Student: The target's only tryptophan lies in a helix at the binding site. The protein is a DUF4224 domain-containing protein from Paraburkholderia, possibly just one domain of it, and the binder is a nanobody.

Target: MTYKLLSPEDLLSITGAKRYSLQAKWFEENFRIKVVCRADGSIVLTQEVFEALLAKRLGLAPKATTPSEVERPLLRSERLRRLEER

Starting nanobody: EVQLLESGGGEVQPGGSLRLSCAASGFTSIIDIMSWYRQAPGKQREWVSTILPSGNTYYAESVKGRFTISRDNAKNTLYLQMSSLRAEDTAVYYCAKRVQRPGSRSLELPTYWGQGTLVTVKP

Predicted starting complex, target first:
């Protein structure tokens, strides 16, 4: 069951939006990826690929191994996320 | 409301095996991430293993090859099969669930914790 596509209900639940363009923007903003879309704009994304993105983004794997990680330069997406957290 | 109830802890000899269970209840979603953590006396809580709804698994280096995480979606139950146990595995083991609340768009999901179950590898 490794190729189960996310349903329209799954995508609505995840992104909070029904419009395909808003769903695509949600993925771009949160994962910095452009999702694959059908001709009508609907998103083609498997549950397995989405979960891989989540695991990477949420740090569900072991801690970072950078030796001098007291204060590393932030990626632009990380900086934006910190501002949203305030 | 999400509730988690661990069981299966106990005393075991070095090299022995135990199977932990975590019964989960409450709401679920497409984002439903379950994990095991542990806390040894005097130490900070550490991550042990995670399983995603698709069945993909991740392990801390210290337990890789000895522990196996699994879930039974029909029973809403998470398992941790522990083998080749060592004294350093002595800890309280916690079940954790990260799940998107209905109506939420946040990727910073709240974590729900169980009460813990004690595993003691021979004094």
């Amino acid at each position: 069951m490794t190729y189960k596509l996310l349903s329209p209900e799954d995508l609505l639940s995840i992104t909070g939006a029904k419009r395909y363009s808003l769903q695509a923007k949600w993925f771009e903003e949160n994962f910095r990826i452009k999702v694959v879309c059908r001709a009508d704009g609907s998103i083609v994304l498997t549950q397995e690929v989405f979960e891989a993105l989540l695991a990477k983004r949420l740090g569900l794997a072991p801690k970072a191994t950078t030796p001098s990680e007291v204060e590393r330069p932030l990626l632009r997406s990380e900086r934006l996320r910190r501002l949203e957290e305030r | 409301e999400v509730q988690l109830l661990e069981s299966g802890g106990g005393e075991v000899q070095p090299g022995g095996s135990l199977r932990l269970s975590c019964a989960a209840s409450g709401f679920t979603s497409i984002i439903d991430i379950m994990s095991w953590y542990r806390q040894a006396p005097g130490k900070q809580r550490e991550w042990v293993s995670t399983i995603l709804p698709s069945g993909n698994t991740y392990y801390a280096e210290s337990v890789k090859g000895r522990f196996t995480i699994s879930r039974d979606n029909a029973k809403n139950t998470l398992y941790l099969q522990m083998s080749s146990l060592r004294a350093e595995d002595t800890a309280v083991y916690y079940c954790a669930k990260r799940v998107q609340r209905p109506g939420s768009r946040s990727l910073e999901l709240p974590t729900y914790w169980g009460q813990g179950t004690l595993v003691t590898v021979k004094p």

How do they meet?

Tutor: All structures and outcomes here are computed, not measured, so real binding may differ. Numbering is sequential, with no antibody scheme. That tryptophan, W26, joins target N30, F31 and R57 around L107 of the binder's CDR3, while binder Q100 touches target I14. In CDR1, I30 meets target D10 and I14, I31 meets F50 and L54, and I33 meets L58. In CDR2, L52 leans on target E51, and S54 hydrogen-bonds to it. Each candidate is compared with the reference, the best design so far.

Student: What happens with L52I in CDR2 and R105K in CDR3?

Tutor: The candidate is expected to be a weaker binder. L52 rests on target E51, and R105 only grazes target T15, G16 and W26. Both mutations are conservative, but the candidate cannot be placed reliably, so the cause is unclear.

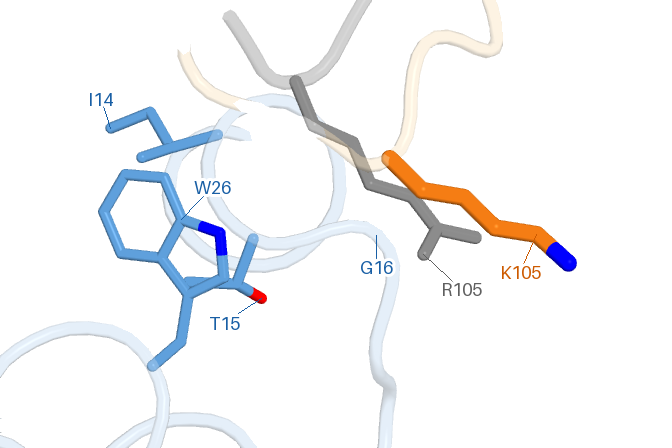
Binder mutation R105K, with the old side chain gray, the new one orange, and target I14, T15, G16 and W26 blue. The close-ups each come from a single predicted structure, whose polar contacts are dashed; a bond that most other predictions lack is treated as absent in the text.

Student: And I30V in CDR1, with L52G and Y58F in CDR2?

Tutor: The modelled interface deteriorates, leaving no dependable pose. Glycine removes the side chain that meets target E51, a plausible cost. But binder I30 also shrinks, and Y58, which skims target A55, loses its hydroxyl.

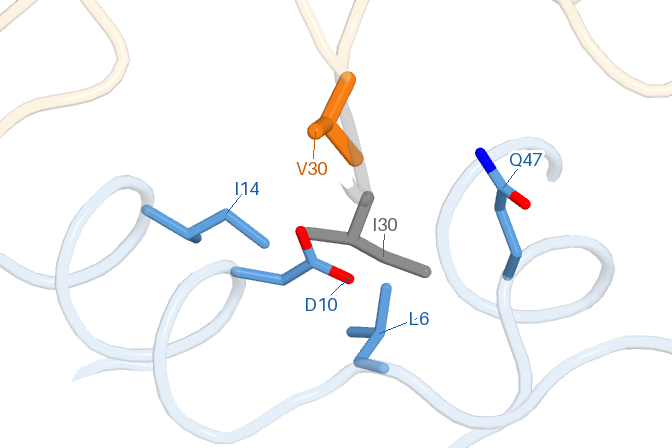
Binder I30V beside target L6, D10, I14 and Q47.

Student: Suppose I30V comes with E108Y in CDR3?

Tutor: Predicted binding is about the same, and the reference stays. Valine keeps isoleucine's contacts with target D10 and I14, while neither residue at binder position 108 steadily touches the target.

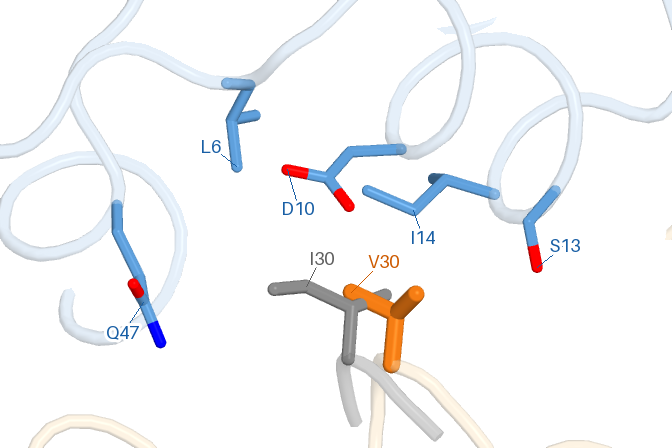
Binder I30V with target L6, D10, S13, I14 and Q47.

Student: What about I30V with Q100T in CDR3?

Tutor: That pair is expected to give a weaker binder. Both mutations shorten side chains that touch target I14. Since the previous candidate tolerates I30V, suspicion falls on Q100T or the combination, though the new contacts are uncertain.

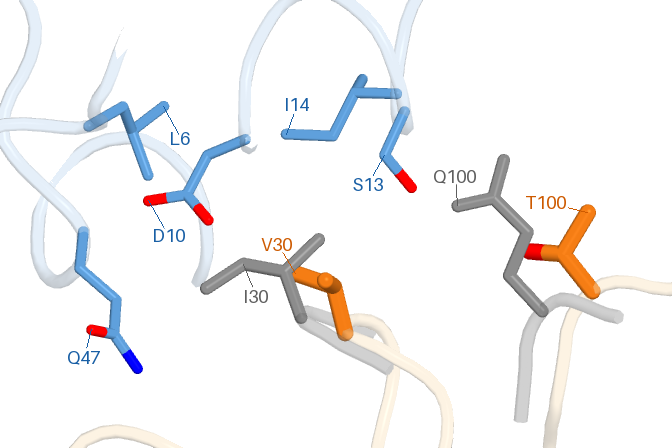
Binder I30V and Q100T, overlaid on the reference pose near target D10, S13 and I14.

Student: How do two aromatics fare, I33Y in CDR1 and L107F in CDR3?

Tutor: The modelled interface holds level, so neither is kept. Y33 adds target L54 to its L58 contact. F107 keeps leucine's partners and adds target L54, L58 and a backbone hydrogen bond to N30. However, the pose shifts: binder S29 and I31 gain contacts around target D10, while I30 leaves D10 and I14, and I31 leaves L54. The gains and losses may cancel.

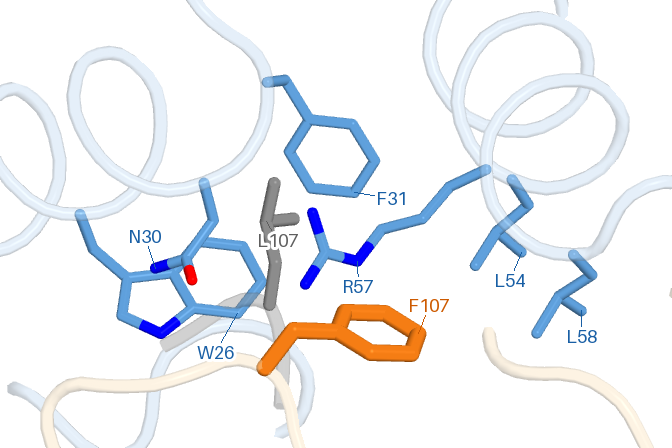
Binder L107F in the new pose, among target W26, N30, F31, L54, R57 and L58.

Student: And I33M with L52R?

Tutor: This is expected to be a much weaker binder. The old residues touch target L58 and E51 respectively, and their replacements cannot be located with confidence. Arginine might seem a natural partner for E51, but opposite charges help only if the geometry fits. Either mutation could be responsible.

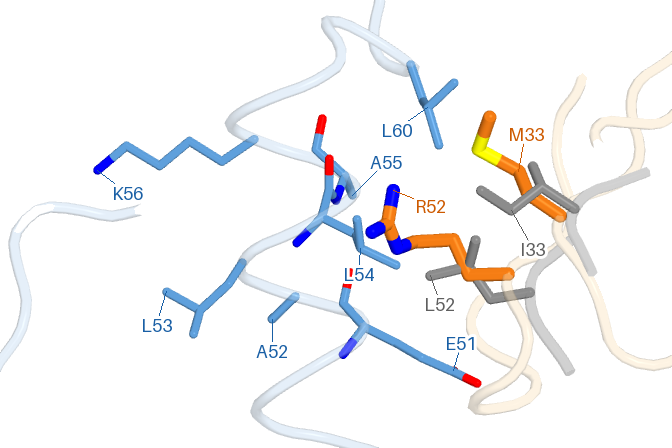
Binder L52R and I33M, overlaid on the reference pose near target E51, L54, A55 and K56.

Student: What do Y59V in CDR2 and R105E and L107D in CDR3 do?

Tutor: The modelled interface deteriorates, and no clear arrangement emerges. Binder Y59 has no steady contact and R105 only marginal ones. L107D is my suspect, because it puts a charge where leucine lies against the rings of target W26 and F31.

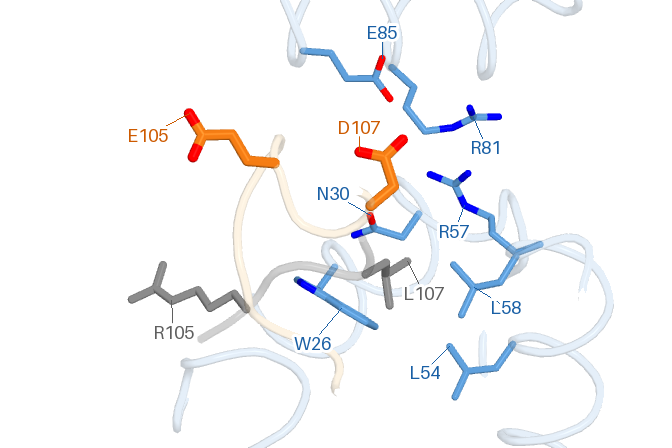
Binder L107D and R105E, overlaid on the reference pose with target W26, N30, L54, R57 and L58.

Student: What about L52F and P53V, both in CDR2?

Tutor: The modelled interface improves, and this candidate becomes the reference. Where leucine touches only target E51, phenylalanine also reaches L54, A55 and L60 in a shifted pose. V53, like proline, merely brushes target Q47 and E51. A broad ring covering nonpolar surface is the likelier explanation, though valine may help by changing the loop's shape.

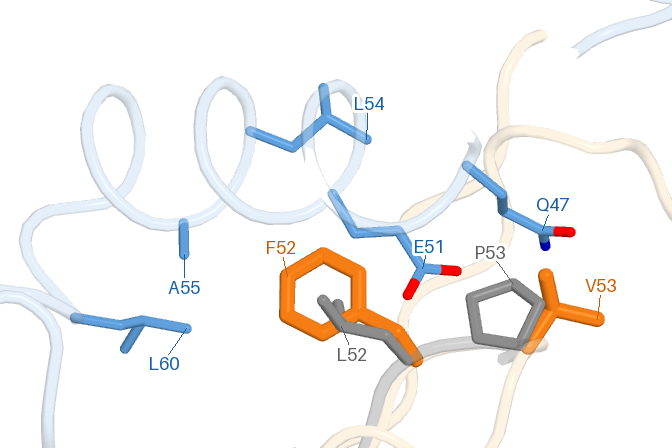
Binder L52F and P53V in the new pose, with target Q47, E51, L54, A55 and L60.

Student: On that background, what about I30V with N56T in CDR2?

Tutor: Expected binding hardly changes, so neither carries forward. In the reference, I30 touches target L6, D10, I14 and Q47; valine keeps only D10 and I14 as the pose moves. Binder position 56 skims target E51 either way.

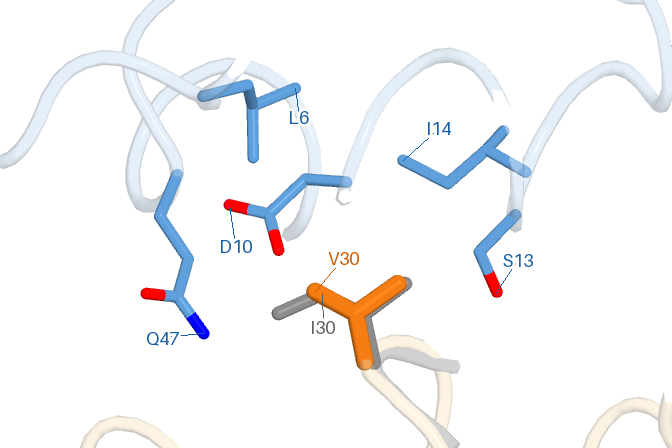
Binder I30V facing target L6, D10, S13, I14 and Q47.

Student: And N56I with Y58F?

Tutor: The modelled interface is about as good as before, and the reference stands. With a shift in pose, I56 reaches target E48, and F58 keeps tyrosine's contacts with target A55 and L60 while adding P62. Extra contacts need not bring a benefit, and the hydroxyl looks dispensable here.

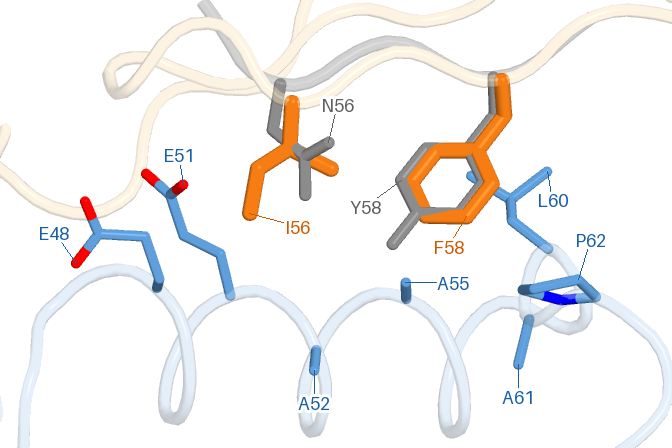
Binder Y58F and N56I near target E48, E51, A55, L60 and P62.

Student: How about S54Q and Y58I in CDR2?

Tutor: A weaker binder is expected. Q54 keeps the backbone hydrogen bond to target E51 but trades serine's other E51 bond for one to Q47. I58 holds target L60 and loses A55, while binder F52 slips off L60 in the altered pose. Losing either the small hydroxyl or the ring could matter.

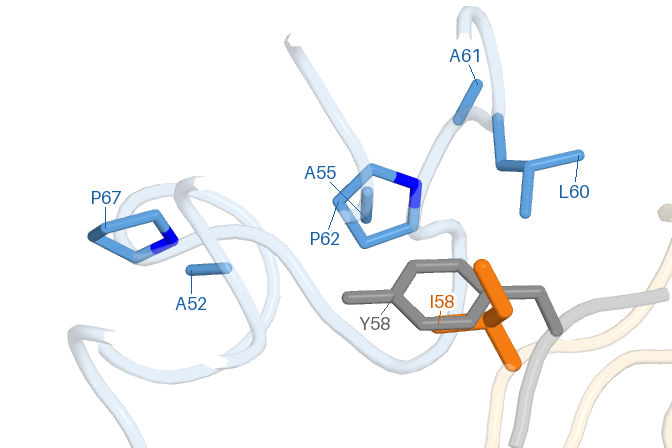
Binder Y58I beside target A55, L60, A61 and P62.

Student: What follows from Y58V with L107W?

Tutor: The modelled interface deteriorates. V58 keeps target L60 but exchanges A55 for P62. W107 lies against target L54, R57 and L58, giving up W26, N30 and F31, perhaps because it is too bulky there. As the pose shifts, CDR3 gains contacts at target S13 and I14, but binder R105 loses its backbone hydrogen bond to W26 and approaches the like-charged R57.

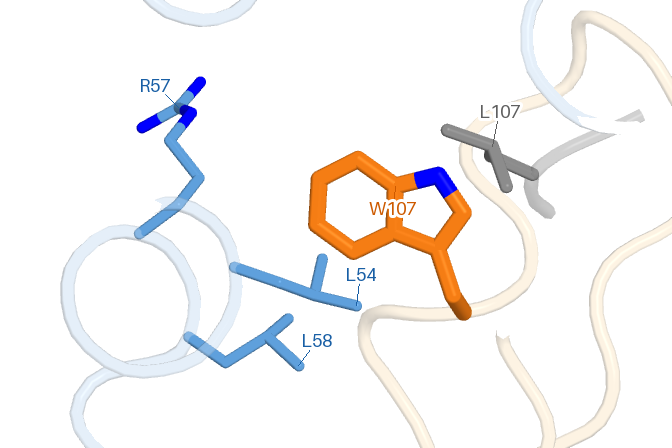
Binder L107W in the new pose, with target L54, R57 and L58.

Student: And V53L with S54P?

Tutor: This candidate is expected to be a far weaker binder, with no trustworthy pose. V53 has little contact, but S54 bonds to target E51 through both backbone and side chain. Proline has neither an amide hydrogen nor a hydroxyl, so it probably breaks that pairing.

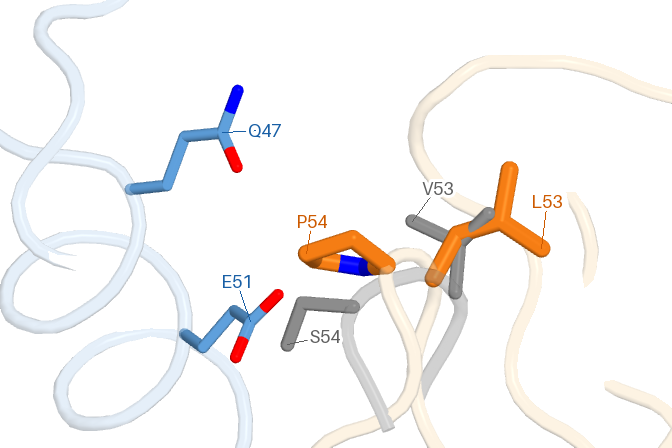
Binder S54P and V53L next to target Q47 and E51.

Student: What if F52L is combined with Q100H?

Tutor: The modelled interface deteriorates. Back at leucine, position 52 keeps target E51 but loses L54, A55 and L60, and the pose moves. Histidine preserves glutamine's hydrogen bond to the backbone of target I14 and also rests against that residue. This supports the value of F52 without isolating it.

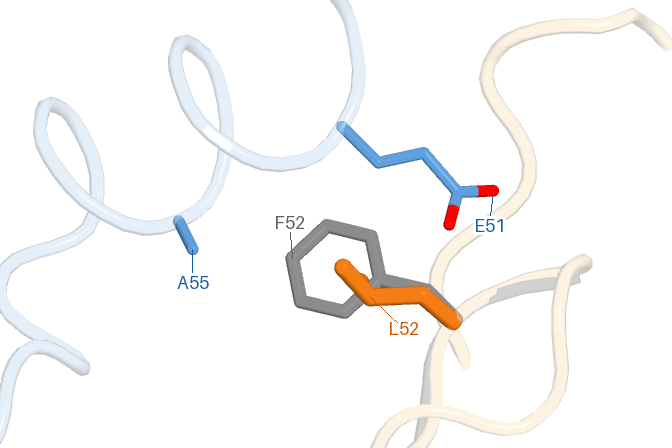
Binder F52L in the new pose, beside target E51 and A55.

Student: How about S54D and Y58K, plus R98L in CDR3?

Tutor: The modelled interface deteriorates sharply, and the new contacts cannot be read. Aspartate may repel target E51, lysine replaces a ring lying on target A55 and L60, and R98L alters a contact with target L58. Any of these could contribute.

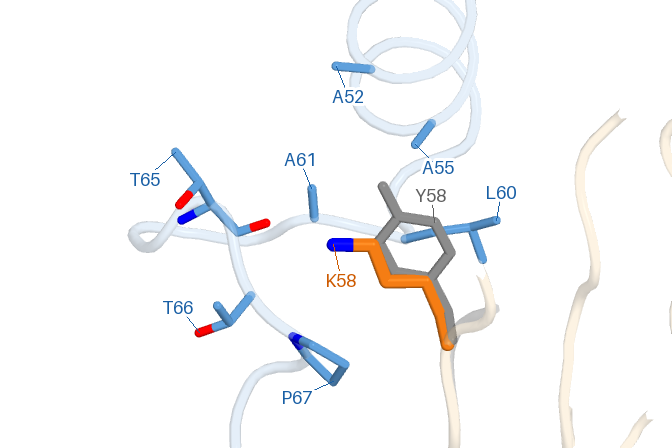
Binder Y58K, overlaid on the reference pose near target A55, L60 and A61.

Student: What about I31V in CDR1, with R98T and P110I in CDR3?

Tutor: It is expected to be a stronger binder, and all three enter the reference. V31 keeps target F50 and L54 but loses I14, T98 gives up target L58, and position 110 has no steady contact before or after. The pose shifts, with binder L107 gaining a backbone hydrogen bond to target N30 and F52 leaving L60. The mutated residues' contacts don't explain the gain; perhaps CDR3 settles more favorably.

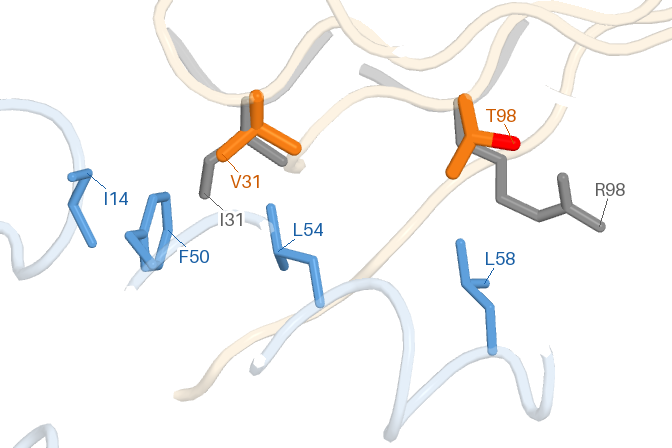
Binder I31V and R98T with target I14, F50, L54 and L58.

Student: And I30V with N56S?

Tutor: The modelled interface improves, making this the reference. V30 keeps target D10 and I14 while releasing L6 and Q47, and serine loses the hydrogen bond that N56 makes to target E51 on this background. Those losses offer no clear reason for the gain. I30V appears in earlier candidates without benefit, so N56S or the changed background may matter.

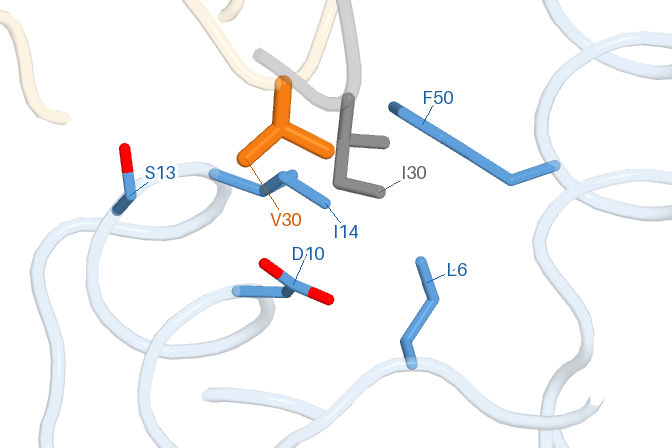
Binder I30V in the new pose, with target L6, D10, S13, I14 and F50.

Student: What do L109K and T111V in CDR3 do?

Tutor: A much weaker binder is expected. Lysine still touches target L58, as leucine does, and position 111 makes no steady contact either way. The contacts alone don't explain it, but a positive charge beside nonpolar L58 and near target R57 could be costly.

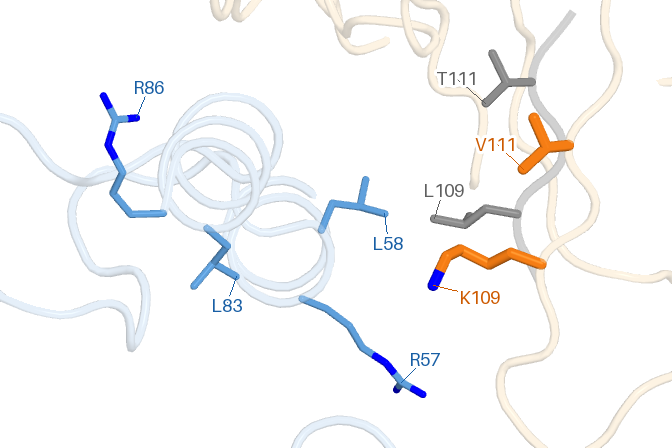
Binder L109K and T111V with target R57, L58, L83 and R86.

Student: Which design comes out best overall?

Tutor: The one carrying I30V, I31V, L52F, P53V, N56S, R98T and P110I. It is expected to be a much stronger binder than the start, although confidence in its modelled interface is moderate.

Its sequence: EVQLLESGGGEVQPGGSLRLSCAASGFTSVVDIMSWYRQAPGKQREWVSTIFVSGSTYYAESVKGRFTISRDNAKNTLYLQMSSLRAEDTAVYYCAKTVQRPGSRSLELITYWGQGTLVTVKP

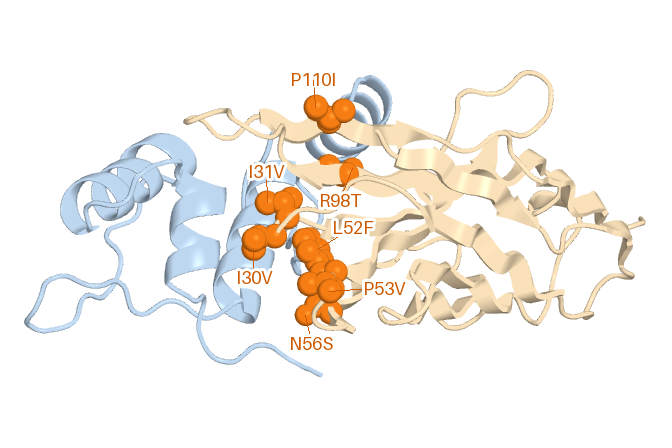
The final complex, with the target pale blue, the binder pale orange and side chains that differ from the start as orange spheres.

Student: So what does this target want from a binder?

Tutor: The predictions favor nonpolar cover over the target stretch from F50 to L60. In CDR2, that means phenylalanine at 52 against target E51, L54 and A55, and an aromatic at 58 against A55 and L60, with framework W47 and T50 also meeting L60. Serine at binder position 54 supplies hydrogen bonds to target E51.

In CDR3, they favor leucine at 107 among target W26, N30, F31, L54 and R57, leucine at 109 on target L58, and glutamine at 100 bonding to the backbone of target I14. In CDR1, compact valines suffice at 30, against target D10 and I14, and at 31, against F50 and L54.

They argue against charges at binder positions 52, 54, 58, 107 and 109, proline or glutamine at 54, branched aliphatic residues at 58, and tryptophan at 107. Every candidate combines mutations, so each of these preferences remains an inference.